The starting design was a 122-residue nanobody set against ferrous iron transport protein A from Burkholderiales.

Target sequence: MRPEVSVPVTLDDALLRQPLQVDGIDVTGAPPEWATWLSDIGFVPGERVMLLHRAAMGGDPLVARIGLSTFALRRAEAACIQVSVPAGA

Starting nanobody: EVQLQASGGGLVQAGGSLRLSCAASGSFIEIFEMAWYRQSPGKERELVAKSEDVRIYYADSVKGRFTISNDAAKNTVDLQMNSLKPEDTAVYYCNANGIVELPGYFATGDVWGQGTQVTVSS

Backbone model:
């Protein structure tokens, strides 16, 4: 059995305090207005993002930092935010 | 509405201990960042201790003597102060950031408590 390496695809999968960047927003299976809303509050490609906290019961909501701002997100909202490890990290 | 109520200040002899406590009331469901600051007359407010979920920071002047903690179930933010020195005399302020449940959504809230005086005599 190989150890599982967890590489986040969405913010919902991120480790706490892991430096990440936003790759984009994918609202497939979610309300389409979330794409505009998430972009408006700062989740845009190239922006630095970090998961700060998961609530103790069920991990919902999460708290994320985007740029200099902090937001509480439901897991479903965070699952729309595509992320990767920044180049040169 | 969320409010913080600070308690535990007072007069203590050098070398003694005090425990400051800061209780959150209202709609905080979970505190995820907490801090204690202090301010002496004529000085800027300084960070004493801060907890950021997975990281804890202490000012060099209090490291090893002070311990910050929280009980998420009770929404309290505590500062245990041991081996107190006259230099620790100040008004102490608690600060917390937590998750607030509102109708239909969650938000974060950053709130401050009123100060509590700590006086350490030699």
């Amino acid at each position: 059995m190989r150890p599982e390496v967890s590489v986040p695809v969405t913010l919902d999968d991120a480790l706490l305090r892991q430096p990440l960047q936003v790759d984009g927003i994918d609202v497939t299976g979610a309300p389409p207005e979330w794409a505009t809303w998430l972009s408006d509050i700062g989740f845009v490609p190239g922006e630095r993002v970090m998961l700060l906290h998961r609530a103790a019961m069920g991990g919902d909501p999460l708290v994320a930092r985007i740029g200099l701002s902090t937001f509480a997100l439901r897991r479903a909202e965070a699952a729309c935010i595509q992320v990767s490890v920044p180049a040169g990290a | 509405e969320v409010q913080l109520q600070a308690s535990g200040g007072g007069l203590v002899q050098a070398g003694g201990s005090l425990r400051l406590s800061c209780a959150a009331s209202g709609s905080f469901i979970e505190i995820f960042e907490m801090a204690w600051y202090r301010q002496s007359p004529g000085k800027e407010r300084e960070l004493v201790a801060k907890s950021e979920d997975v990281r804890i920071y202490y000012a060099d002047s209090v490291k090893g003597r002070f311990t910050i903690s929280n009980d998420a179930a009770k929404n309290t933010v505590d500062l245990q102060m041991n081996s107190l020195k006259p230099e620790d005399t100040a008004v102490y302020y608690c600060n917390a950031n937590g998750i607030v449940e509102l109708p239909g959504y969650f938000a974060t809230g950053d709130v401050w408590g009123q100060g509590t005086q700590v006086t350490v005599s030699s």

Residues are numbered sequentially along each chain, not by an antibody scheme. All structures and effects described here were computed, not measured in experiments.

All three binder loops reached the target. In CDR1, E30 hydrogen-bonded to target H53 and the backbone of A56, F32 rested on H53 and V63, and E33 formed a salt bridge with R17. In CDR2, E52 also paired with target R17, and D53 hydrogen-bonded to H53. In CDR3, I99, F106 and T108 together covered target P61, V63, T70, A72 and R74. Each mutant was compared with the parent sequence, meaning the best design up to that point.

## Mutant 1: E30L

With E30L, predicted affinity fell far below that of the parent sequence. The CDR1 glutamate had packed against target H53, A55 and A56 while making two hydrogen bonds. A leucine side chain cannot form such bonds, which may explain why the mutant found no reliable placement on the target.

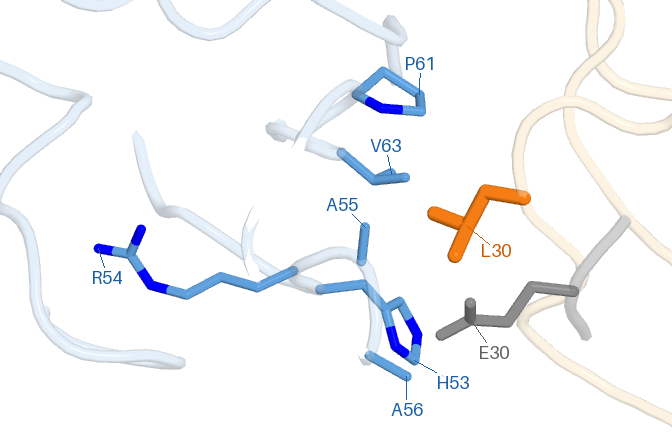
E30L beside target H53, A55 and A56, with the old side chain in gray, the new one in orange and target residues in blue. Throughout, dashed lines are the polar contacts of just the one model drawn; the description keeps to bonds found in a majority of the models.

## Mutant 2: Y105R and T108V

The binder with Y105R and T108V, both in CDR3, was a stronger predicted hit and became the parent sequence. V108 kept threonine's contacts with target V63, T70 and A72 and added F71. Replacing a hydroxyl with a methyl plausibly suited this largely nonpolar strand surface. Position 105 only grazed target R74 before and after, but neither change could be credited alone.

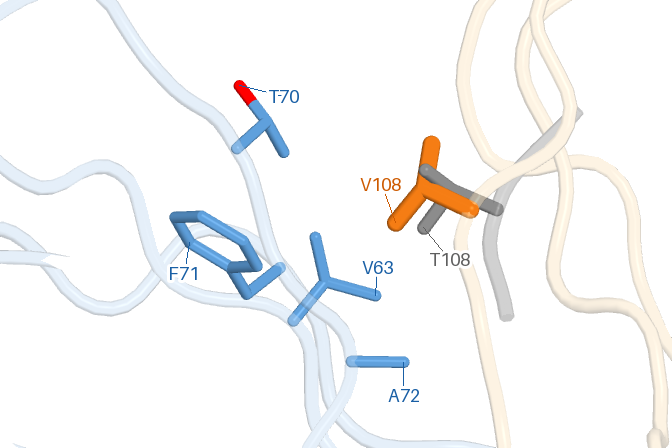
T108V with target V63, T70, F71 and A72.

## Mutant 3: L102G

L102G tightened the modelled hold on the target and was carried forward. Neither residue at this CDR3 position made steady contact, but nearby R105 now packed on target W37, hydrogen-bonded to the A72 backbone and formed a salt bridge with E77. Binder G104 lost its backbone hydrogen bond to target R74. Glycine's flexibility probably let the loop bring the arginine into place.

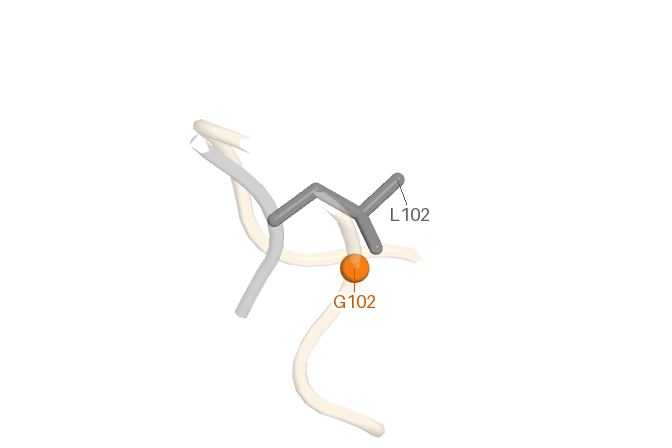
L102G, with no target residue close enough to be drawn.

## Mutant 4: F32W and V108L

If F32W and V108L were made, predicted binding would be severely compromised. F32 had lain against target H53 and V63, and V108 against the patch from V63 to A72. The mutant had no trustworthy pose. Both replacements were larger, so crowding was a possible cause, from either change or both.

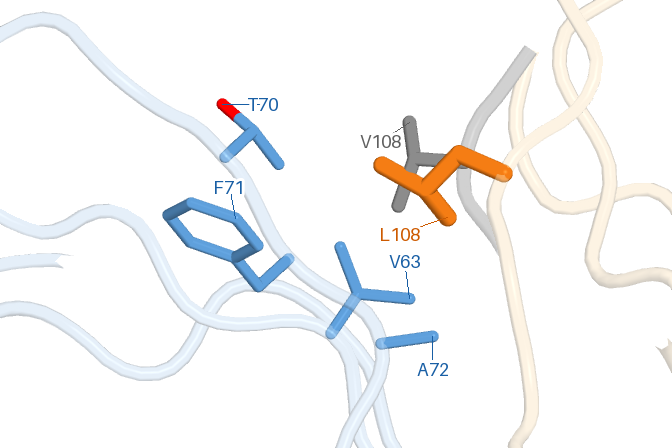
V108L with target V63, T70, F71 and A72.

## Mutant 5: F106P

F106P brought no predicted gain or loss, and the parent sequence stayed. Proline kept this CDR3 position's contact with target P61 and added A72. Binder G104 regained its bond to target R74, while R105 drew near that like charge and D53 stopped packing on target H53. An aromatic ring seemed unnecessary at 106.

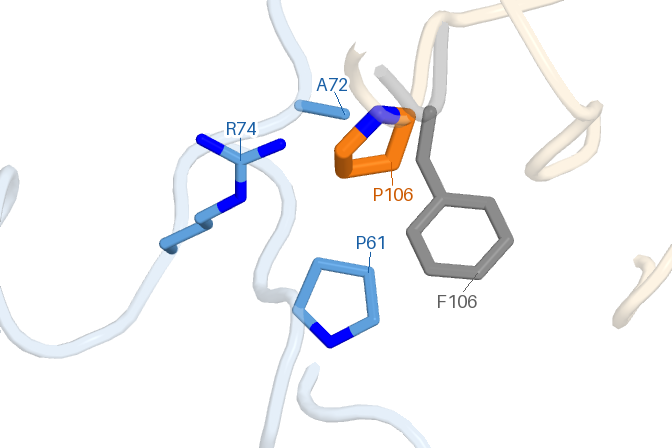
F106P with target P61, A72 and R74.

## Mutant 6: I99L and R105Y

Given I99L and R105Y, the mutant was expected to fall far short of the parent sequence. L99 touched target P61 and V63 as isoleucine had, but Y105 lost all of arginine's contacts with W37, A72 and E77. Tyrosine has no positive charge to offer E77, a likely cost, although leucine's different branching may also have mattered.

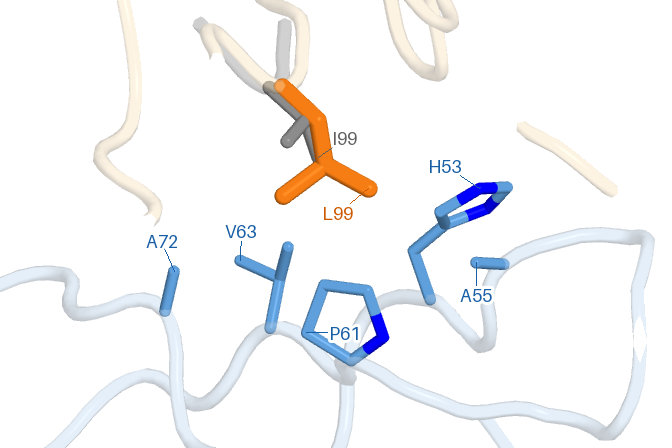
I99L with target H53, P61, V63 and A72.

## Mutant 7: R105Y and F106Y

In silico, affinity declined with R105Y and F106Y. Y105 again lacked arginine's contacts and merely brushed target R74, while Y106 packed on P61 and R74. The drop was smaller than in mutant 6, suggesting that I99L had done harm of its own there, or that Y106 partly compensated here.

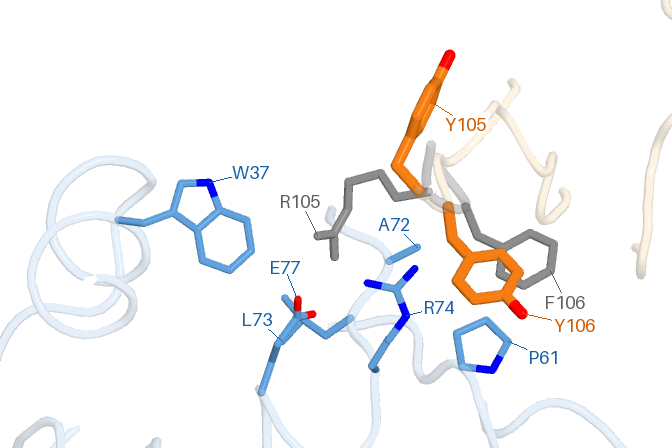
R105Y and F106Y with target W37, P61, A72, R74 and E77.

## Mutant 8: E30S and V108L

E30S with V108L made a weaker predicted hit. S30 still hydrogen-bonded to target H53 and touched A55, but the shorter side chain no longer reached A56. L108 kept valine's partners, while binder R105 lost its bond to the target A72 backbone. Because this mutant retained a pose with L108, F32W became the likelier source of trouble in mutant 4.

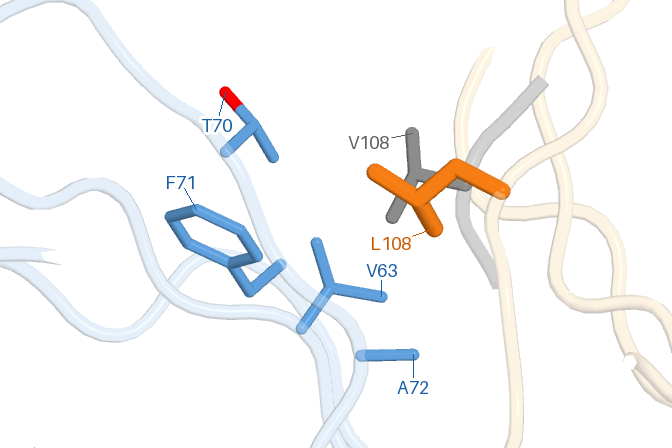
V108L with target V63, T70, F71 and A72.

## Mutant 9: F32Y and G109S

F32Y and G109S left the computed hold tighter, and both entered the parent sequence. Y32 packed on target H53 and V63 just as phenylalanine had, position 109 in CDR3 remained without steady contact, and V108 lost its contact with target F71. These contacts did not explain the gain.

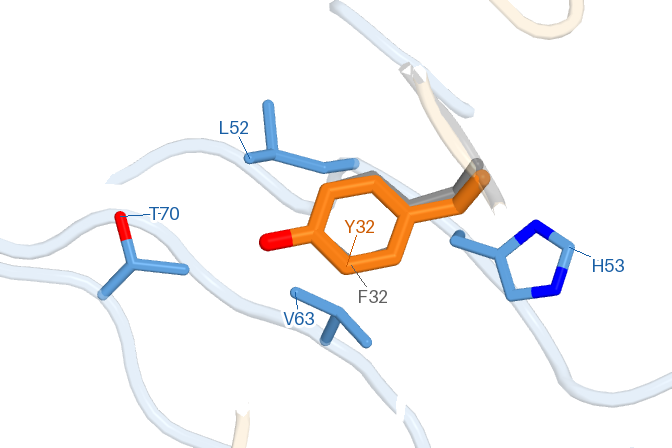
F32Y with target L52, H53, V63 and T70.

## Mutant 10: E52Y and F106P

With E52Y and F106P, predicted binding was essentially untouched, so neither was adopted. Y52 still packed on target R17 but gave up the salt bridge, and binder D53 and V54 lost some packing. P106 touched target P61, A72 and R74. Since F106P alone had been neutral earlier, the charge at 52 appeared dispensable, perhaps because binder E33 also paired with R17.

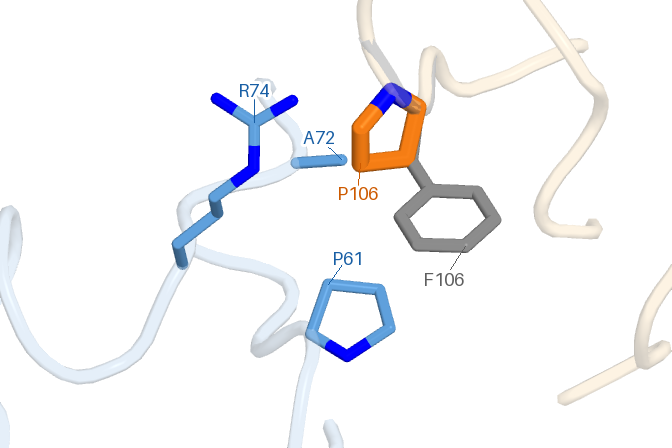
F106P with target P61, A72 and R74.

## Mutant 11: I99V and V108I

The mutant with I99V and V108I was predicted to bind far worse and was dropped. V99 traded target V63 for A72, and I108 traded T70 for F71. Farther away, binder E30 lost its bond to the target A56 backbone, and E33 its salt bridge with R17. Moving one methyl group's worth of bulk within CDR3 apparently shifted how the whole binder sat.

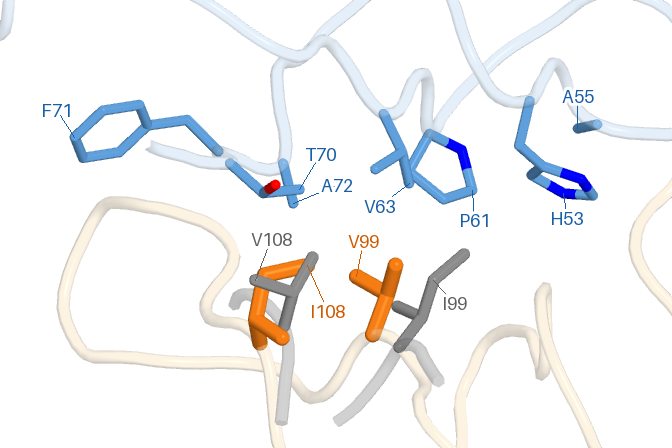
I99V and V108I with target P61, V63, T70, F71 and A72.

## Mutant 12: E33S and R105I

Given E33S and R105I, the binder was expected to lag far behind the parent sequence. Neither new residue touched the target steadily. The salt bridges to target R17 from 33 and to E77 from 105 both vanished, along with arginine's contacts to W37 and A72. Losing charge pairs in two separate regions probably outweighed the packing gained elsewhere.

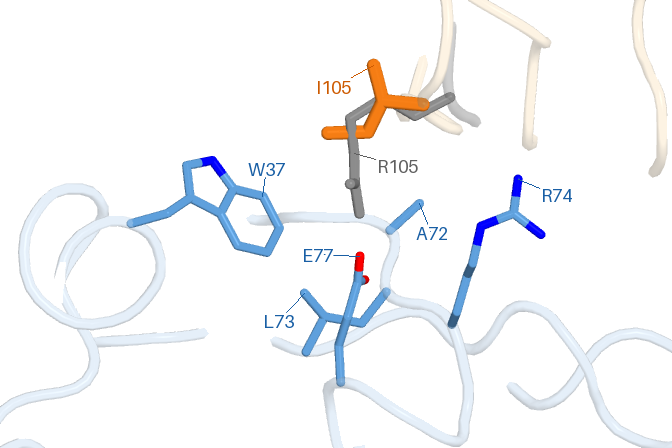
R105I with target W37, A72, R74 and E77.

## Mutant 13: E33D and F106Y

With E33D and F106Y, computed affinity was on par with the parent sequence, which was retained. D33 preserved the salt bridge to target R17 despite being shorter, and Y106 still packed on P61. This tolerance pointed to R105Y as the probable liability in mutant 7.

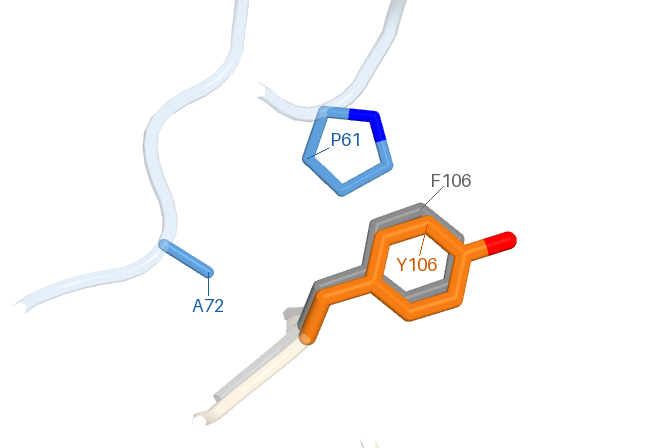
F106Y with target P61 and A72.

## Mutant 14: Y32S and R105S

The binder with Y32S and R105S was a much weaker predicted hit, with no dependable pose. Serine could supply neither the ring that had covered target H53 and V63 nor the reach and charge that had engaged W37 and E77. The two losses could not be weighed separately.

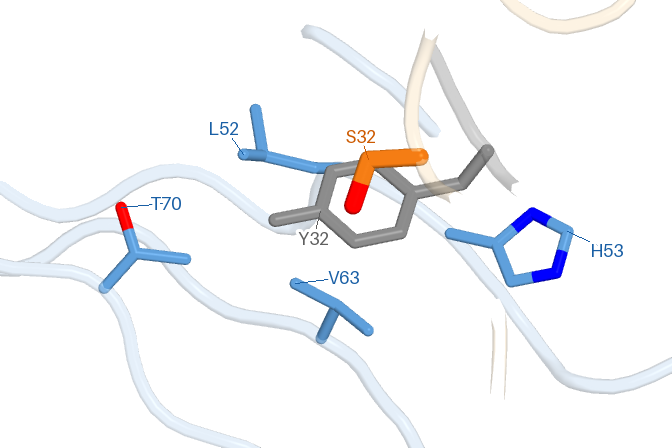
Y32S, laid onto the earlier design's pose, with target L52, H53, V63 and T70.

## Mutant 15: D53Q and R105A

D53Q and R105A loosened the modelled hold. In CDR2, Q53 kept aspartate's contacts with target L16 and H53 and added a hydrogen bond to the R54 backbone. A105, however, only skimmed target R74, and binder E33 lost its salt bridge to R17. The extra bond seemingly could not make up for these losses.

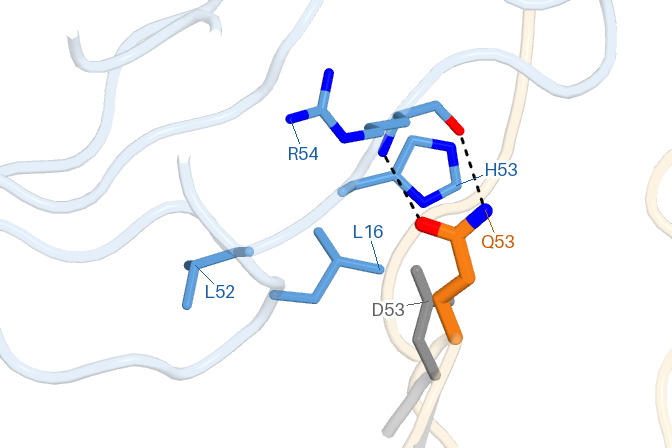
D53Q with target L16, H53 and R54.

## Mutant 16: M34R and E52D

If M34R and E52D were made, predicted binding would improve, and both were kept. D52 retained glutamate's packing and salt bridge with target R17, while position 34 in CDR1 made no steady contact either way. The contacts left the gain unexplained, and neither change was tested alone.

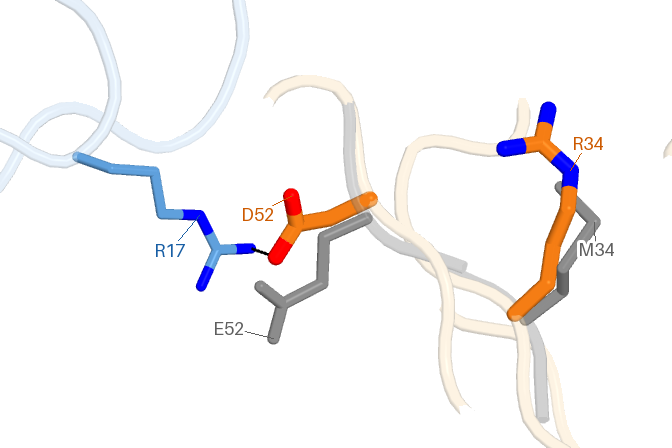
E52D and M34R with target R17.

## The final design

Mutant 16 was the best overall, with a confidently modelled interface and far better predicted binding than the start. It carried F32Y, M34R, E52D, L102G, Y105R, T108V and G109S.

Final nanobody: EVQLQASGGGLVQAGGSLRLSCAASGSFIEIYERAWYRQSPGKERELVAKSDDVRIYYADSVKGRFTISNDAAKNTVDLQMNSLKPEDTAVYYCNANGIVEGPGRFAVSDVWGQGTQVTVSS

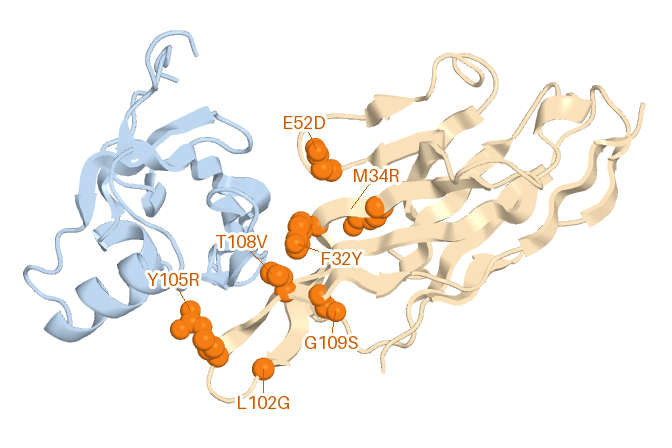
The whole final complex, with the target in pale blue, the binder in pale orange and side chains that differ from the start as orange spheres.

## What the target wants

In CDR3, the predictions favored arginine at binder position 105, reaching target W37, A72 and E77, with glycine at 102 apparently allowing that fit. Over target P61, V63 and A72 they favored the branched nonpolar pair I99 and V108. Binder position 106 was forgiving, accepting phenylalanine, tyrosine or proline.

Around target H53, they favored glutamate at binder position 30, tyrosine or phenylalanine at 32, and a hydrogen-bonding residue such as aspartate at 53. Facing target R17, they favored an acid at binder position 33. The best design also had aspartate at 52, though that charge seemed less essential.

The clearest single change to avoid was leucine at 30. The predictions also disfavored every mutant that replaced R105, resized or reshaped I99 or V108, put tryptophan or serine at 32, or put serine at 30 or 33, although each of those changes was tested only alongside another.